Student: The target is a bacterial periplasmic or secreted lipoprotein.

Target sequence: MSQLPSVTGRQVIADLGKVGFEVARIRGSHHILIHSDQRRTVVPMHSGETIGRGLLTQILRDCQITRNEFRSLL

Starting nanobody, numbered sequentially along its chain like the target: DVQLVESGGGLVQPGGSLRLSCAASGFTSSDGVMGWFRQAPGKEREFIGAILLSKGTAFYAVSVKGRFTISRDNSKNTLYLQMNSLRPEDTAVYYCAASDVGRLKESYFKYWGQGTLVTVSS

Structure prediction before any mutation:
């Protein structure tokens, strides 16, 4: 059974970039990512901090990416 | 000398199924991507899905997720696209494509087949 990994916002942005999400706008620490098929999410970028598991779950839901799919991007 | 050759296109009724094949030669990347795109008349080319070769994980466009499945025969350098529950809007020329880079954005795909026509019509 796969668990959600412990990852920073920088790592999340990089991994989502592999599947076509790009930063479209930055508002403070919030990086707004948009895919060409109109999927979007917001990733907070705080130096050195990992993304909370609840927030990571929501980010993956916004992107319609399963936990297993996300782990394959790491 | 990388060549990608699609086959399996044809005429199918709505709700039907079709399986496309892509025979690859000369492509040996272990960290790249193989995938499928399509282009309907008068429209921009659209990403359908791709498989990361290092992990074997496939990713799909939202428009086909749940209906289309990508698989690869690891011994034959052949990529498959199983298309189920076909709709008239799936009518397009389907292209096999490959990249040496593990990224799914169209601009990273260097190698392209000539395409195979799929027509979904009653």
């Amino acid at each position: 059974m796969s668990q959600l990994p412990s990852v920073t916002g920088r790592q999340v942005i990089a991994d989502l970039g592999k599947v076509g999400f790009e930063v479209a706008r930055i508002r403070g620490s919030h990086h707004i990512l948009i895919h060409s098929d109109q999927r979007r999410t917001v990733v907070p970028m705080h130096s050195g901090e990992t993304i909370g598991r609840g927030l990571l779950t929501q980010i993956l839901r916004d992107c319609q990416i399963t936990r297993n799919e996300f782990r394959s991007l790491l | 000398d990388v060549q990608l050759v699609e086959s399996g296109g044809g005429l199918v009724q709505p709700g039907g199924s079709l399986r496309l094949s892509c025979a690859a030669s000369g492509f040996t990347s272990s960290d790249g991507v193989m995938g499928w795109f399509r282009q309907a008349p008068g429209k921009e080319r659209e990403f359908i899905g791709a498989i990361l070769l290092s992990k074997g994980t496939a990713f799909y466009a939202v428009s086909v997720k749940g209906r289309f499945t990508i698989s690869r025969d690891n011994s034959k350098n052949t990529l498959y696209l199983q298309m189920n529950s076909l709709r008239p809007e799936d009518t397009a020329v389907y292209y096999c494509a490959a990249s040496d880079v593990g990224r799914l954005k169209e601009s990273y795909f260097k190698y392209w087949g000539q395409g195979t026509l799929v027509t979904v019509s009653s």

Tutor: All structures and effects here are computed predictions, with no experimental confirmation.

Student: What does the binder change F59→M in CDR2 do?

Tutor: It is predicted to be very damaging. F59 rests against the target's V19, E69 and L73, whereas the methionine variant has no reliable placement. The ring may be needed to cover that largely hydrophobic patch.

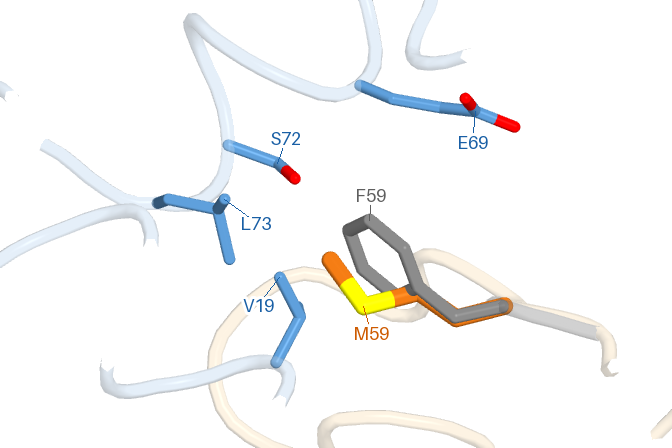
F59→M, overlaid on the earlier pose, with the old side chain gray, the new one orange and target V19, E69, S72 and L73 blue. Throughout, dashed lines are the polar contacts of just the one model drawn; only those that persist from model to model count as bonds in the text.

Student: What about F59→Y, which keeps the ring?

Tutor: That gives a far poorer predicted binder, again with an uncertain pose. Tyrosine adds only a hydroxyl, which suggests that the patch has little room or tolerance for a polar tip.

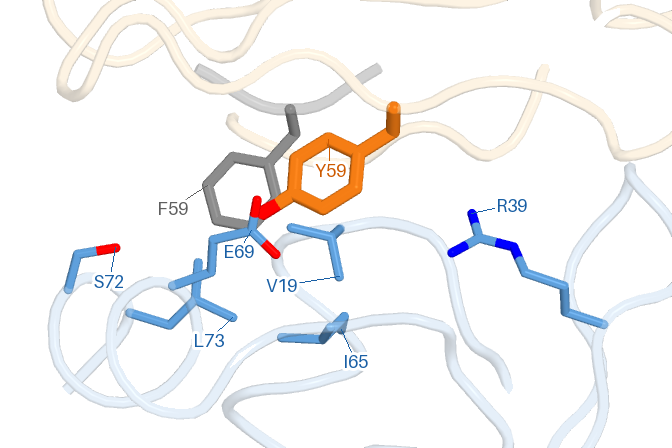
F59→Y beside target V19, R39, I65, E69, S72 and L73.

Student: How does K105→E in CDR3 fare?

Tutor: It is predicted to be tolerated, with no real gain, so K105 stays. The salt bridge to target E22 gives way to glancing contact with G17, K18 and G20, while binder L52 picks up target S72. Either the bridge is worth little or the new contact offsets its loss.

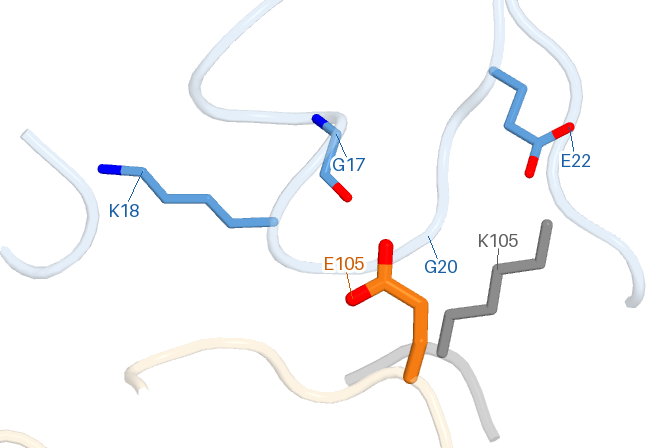
K105→E near target G17, K18, G20 and E22.

Student: And T57→Y in CDR2?

Tutor: This variant is predicted to bind much more weakly. The small threonine fits against target E69 and S72 and hydrogen-bonds to the serine. Tyrosine may be too bulky there, though no dependable pose is available to show it.

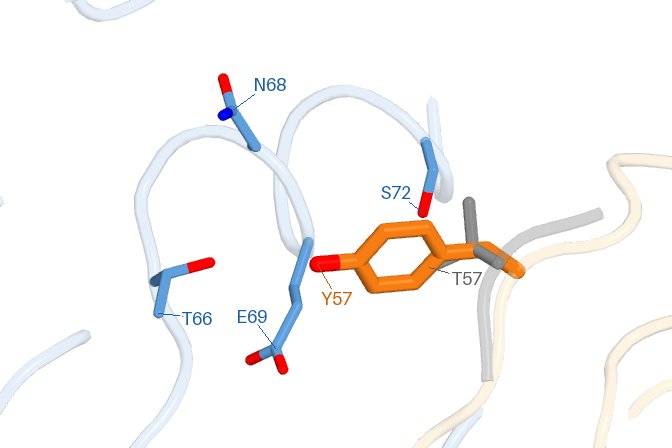
T57→Y with target T66, N68, E69 and S72.

Student: What happens with G102→K in CDR3?

Tutor: It is predicted to bind more tightly and becomes the parent sequence, the one that further changes build on. Glycine only grazes target K18, but lysine reaches the backbone of target S72 and forms a hydrogen bond. Binder L52 also settles against S72, so both contacts may contribute.

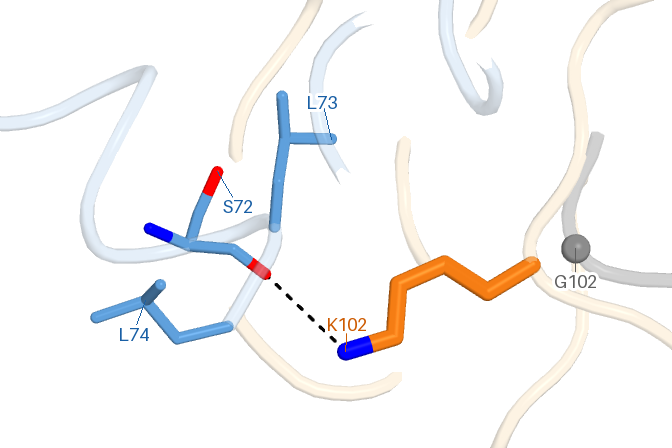
G102→K alongside target S72, L73 and L74.

Student: Suppose that position then takes K102→P.

Tutor: The result is a poorer predicted binder, so K102 is kept. Proline cannot donate the hydrogen bond to target S72 and only brushes K18, much as glycine does. That fits a benefit from lysine's reach, although proline may also constrain the loop.

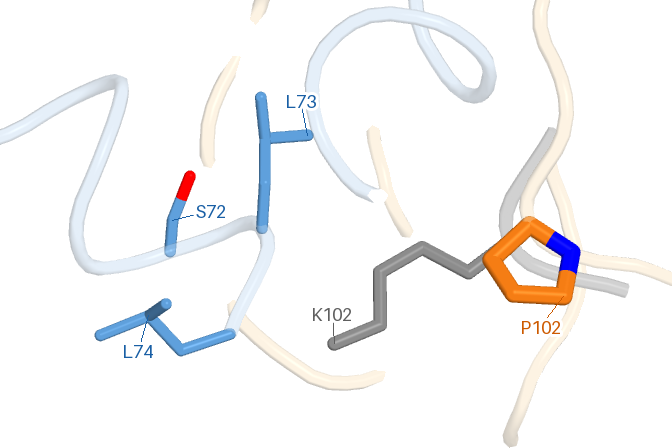
K102→P alongside target S72, L73 and L74.

Student: What does L104→M do, further along CDR3?

Tutor: It is predicted to be advantageous and joins the parent sequence. Both residues lie against target V19 and make a backbone-to-backbone hydrogen bond with K18. Elsewhere, the backbone of binder V62 gains a hydrogen bond to target D37, and binder K105 now leans on E22. Perhaps the flexible, unbranched methionine lets the whole nanobody sit better.

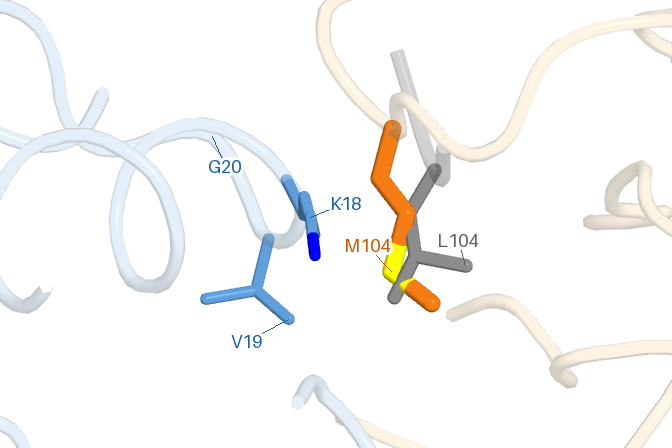
L104→M next to target K18, V19 and G20.

Student: How does F59→M behave in this parent sequence?

Tutor: It is predicted to bind more weakly. Methionine retains the ring's contacts with target V19, I65 and E69 but misses L73, and the two contacts gained in the previous step disappear. Binder K102 gains contacts with target S72, L73 and L74, apparently without making up the difference.

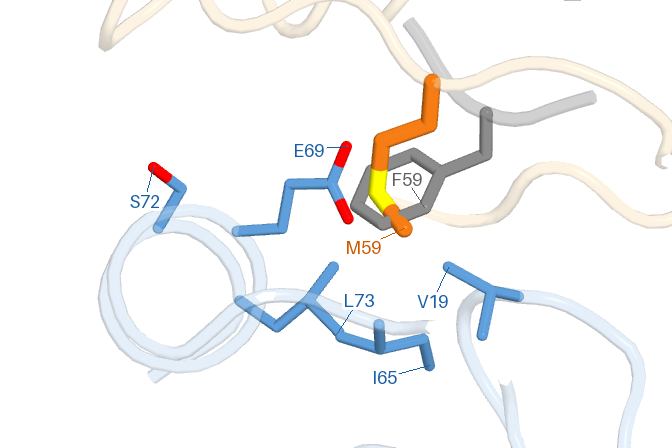
F59→M among target V19, I65, E69, S72 and L73.

Student: And M104→Y?

Tutor: That is a much poorer predicted binder. Contacts with target K18 and V19 persist, but binder T57, V62 and R103 lose their hydrogen bonds to target S72, D37 and G17, respectively. R103 also comes close to the like-charged target K18. The large ring may shift the binder, at a cost exceeding K102's added bonds to the target backbone at S72 and L74.

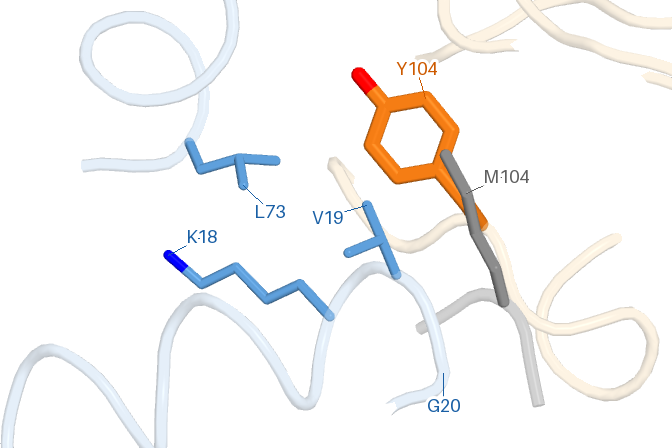
M104→Y with target K18, V19, G20 and L73.

Student: What about M104→I?

Tutor: It is predicted to be strongly damaging. Isoleucine keeps the same local contacts, yet binder V62 loses its bond to target D37, and binder K105 its packing against E22. Those are the contacts that arrive with methionine, so a branched side chain may disturb the seating.

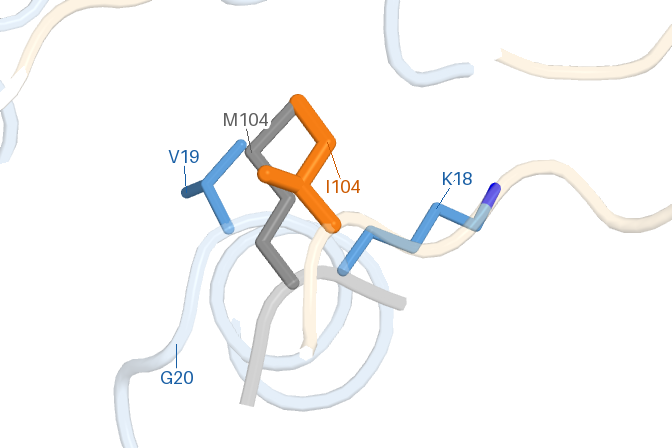
M104→I next to target K18, V19 and G20.

Student: How does the neighbouring change R103→F turn out?

Tutor: It is predicted to bind about as tightly, and the parent sequence keeps R103. Arginine hydrogen-bonds to the backbone of target G17 and lies along K18, while phenylalanine simply rests on both. Packing seems able to stand in for that bond.

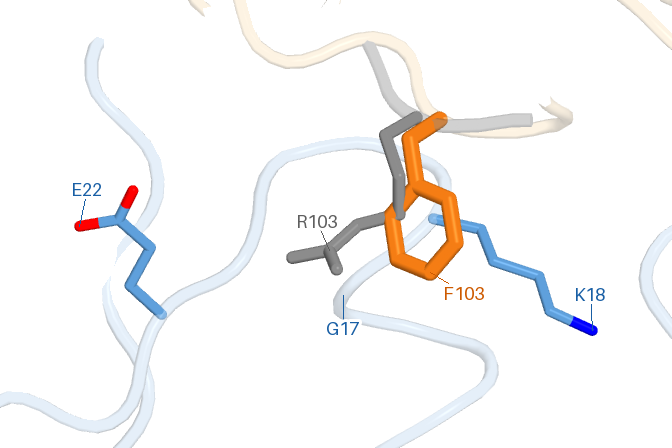
R103→F near target G17, K18 and E22.

Student: Back in CDR2, what does F59→N do?

Tutor: The variant is predicted to bind far more weakly. Asparagine still touches target V19 and adds a hydrogen bond to R39, but gives up I65, E69 and L73. Other contacts rearrange: binder K55 and Y60 gain hydrogen bonds, while L52, T57 and V62 lose packing. New polar bonds appear to be a poor exchange for covering the hydrophobic patch.

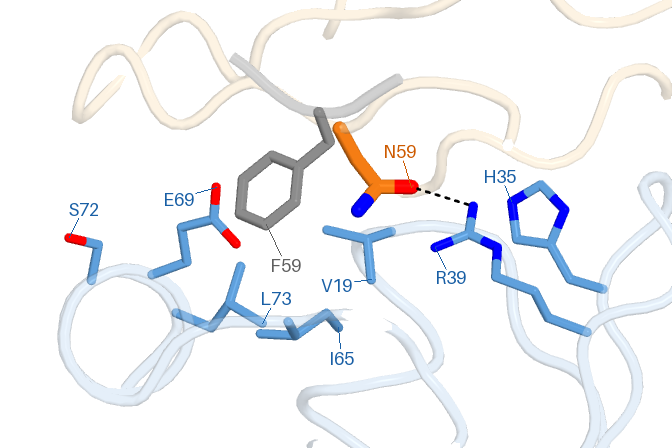
F59→N among target V19, H35, R39, I65, E69, S72 and L73.

Student: And L52→F, in the same loop?

Tutor: This is a better predicted binder, and F52 enters the parent sequence. Leucine contacts target S72, whereas the ring reaches K18, V19 and L73, plausibly extending the hydrophobic cover that binder F59 provides. Binder K55 gains a hydrogen bond to the S72 backbone, although T57 loses its own bond to that serine and its contact with target E69.

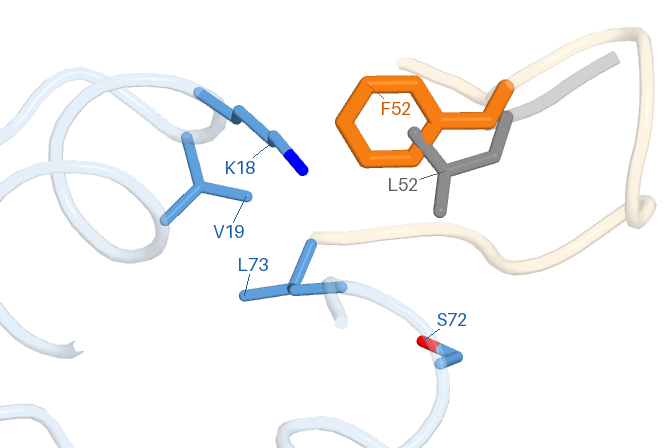
L52→F beside target K18, V19, S72 and L73.

Student: With F52 present, what comes of F59→Y?

Tutor: It is predicted to be damaging. Tyrosine hydrogen-bonds to the backbone of target E69, and binder K65 gains a salt bridge with that glutamate, but the ring no longer meets target I65. As with asparagine, the added polar contacts seem not to repay the lost hydrophobic fit.

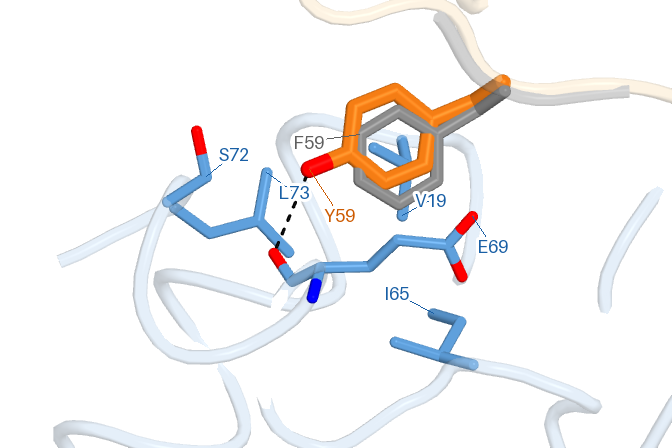
F59→Y among target V19, I65, E69, S72 and L73.

Student: What is the effect of M104→F?

Tutor: Phenylalanine makes a poorer predicted binder. The backbone bond to target K18 and the packing against V19 both remain, so the contacts do not explain the drop.

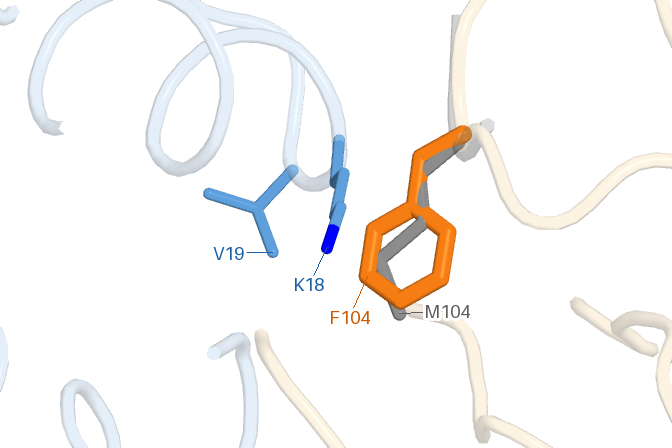
M104→F next to target K18 and V19.

Student: And a charged residue there, M104→D?

Tutor: That step is predicted to be severely damaging, and the variant cannot be placed with confidence. Methionine offers target V19 a nonpolar surface, whereas a short, charged aspartate would probably be costly to remove from water in that spot.

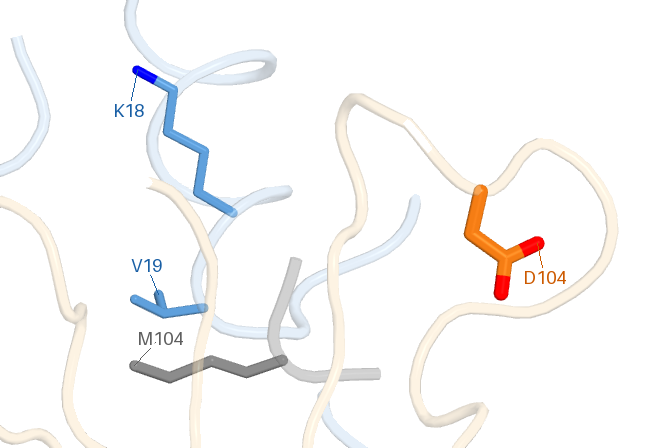
M104→D, overlaid on the earlier pose, with target K18 and V19.

Student: How about F59→L, which stays hydrophobic?

Tutor: It is predicted to bind much more weakly, with no trustworthy pose to inspect. Phenylalanine spans target V19, I65, E69 and L73, and the smaller, branched leucine presumably cannot match that broad, flat surface.

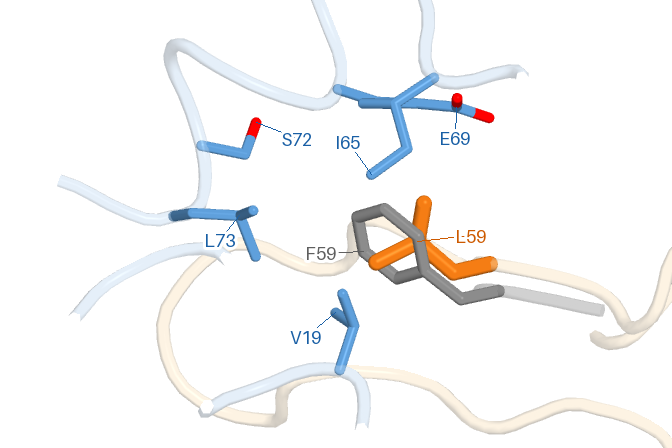
F59→L among target V19, I65, E69, S72 and L73.

Student: What does K55→R do in CDR2?

Tutor: It yields a poorer predicted binder. Both side chains are positive, and both residues touch target S72 and hydrogen-bond to its backbone, leaving the difference unexplained.

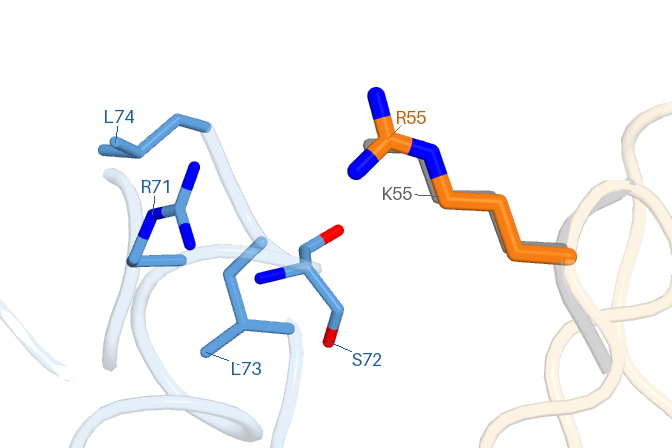
K55→R alongside target R71, S72, L73 and L74.

Student: And M104→L, restoring the starting residue?

Tutor: In this parent sequence it is predicted to be very damaging, so M104 stays. Leucine preserves the contacts with target K18 and V19. However, binder F47 in the framework leaves target H35, and binder K55 loses its bond to S72 even as T57 regains one. This again suggests that position 104 influences how distant parts of the binder sit.

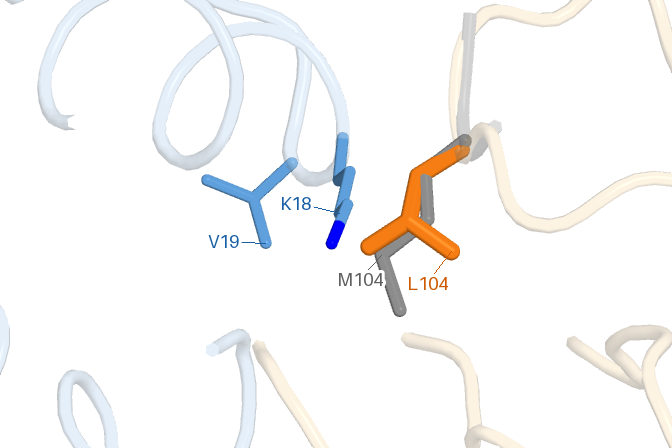
M104→L next to target K18 and V19.

Student: Which design comes out best overall?

Tutor: The one carrying G102→K, L104→M and L52→F. It is predicted to bind much more tightly than the start, with moderate confidence in the modelled interface.

Final sequence: DVQLVESGGGLVQPGGSLRLSCAASGFTSSDGVMGWFRQAPGKEREFIGAIFLSKGTAFYAVSVKGRFTISRDNSKNTLYLQMNSLRPEDTAVYYCAASDVKRMKESYFKYWGQGTLVTVSS

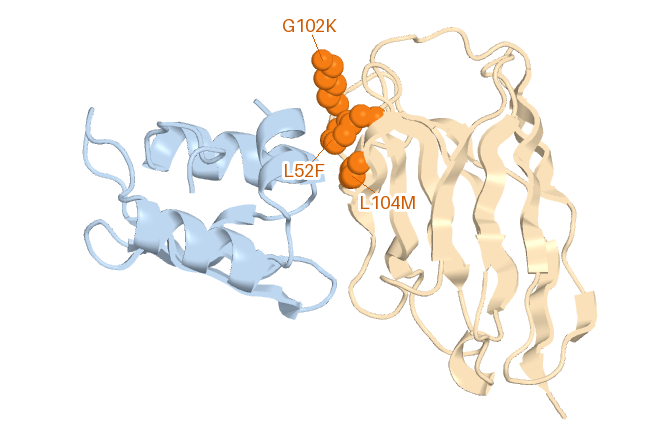
The final complex, with the target pale blue, the binder pale orange and the side chains that differ from the start as orange spheres.

Student: So what does this target want from a binder?

Tutor: The predictions favor hydrophobic cover around target V19 and L73. Binder F52 and F59 reach both, and M104 adds contact with V19 while its backbone bonds to target K18. Phenylalanine is preferred to every alternative tried at 59, and methionine to the branched, aromatic and acidic residues tried at 104.

Around that core, they favor a small threonine at binder position 57 and lysine at 55, both against target S72. Lysine is also preferred at 102, although its hydrogen bond is not seen in the final model. The binder's framework contributes contacts too, with F47 at target H35, Y60 and V62 around D37 and R39, and K65 at Q64, but no step tests these residues. Binder positions 103 and 105 look more forgiving, on the evidence of one change each.

The changes to avoid are a smaller or more polar residue at 59, a bulky ring at 57, proline at 102 and those replacements of M104. Even a conservative change such as K55→R can weaken predicted binding, and extra hydrogen bonds do not appear to compensate for poorer packing on the hydrophobic patch.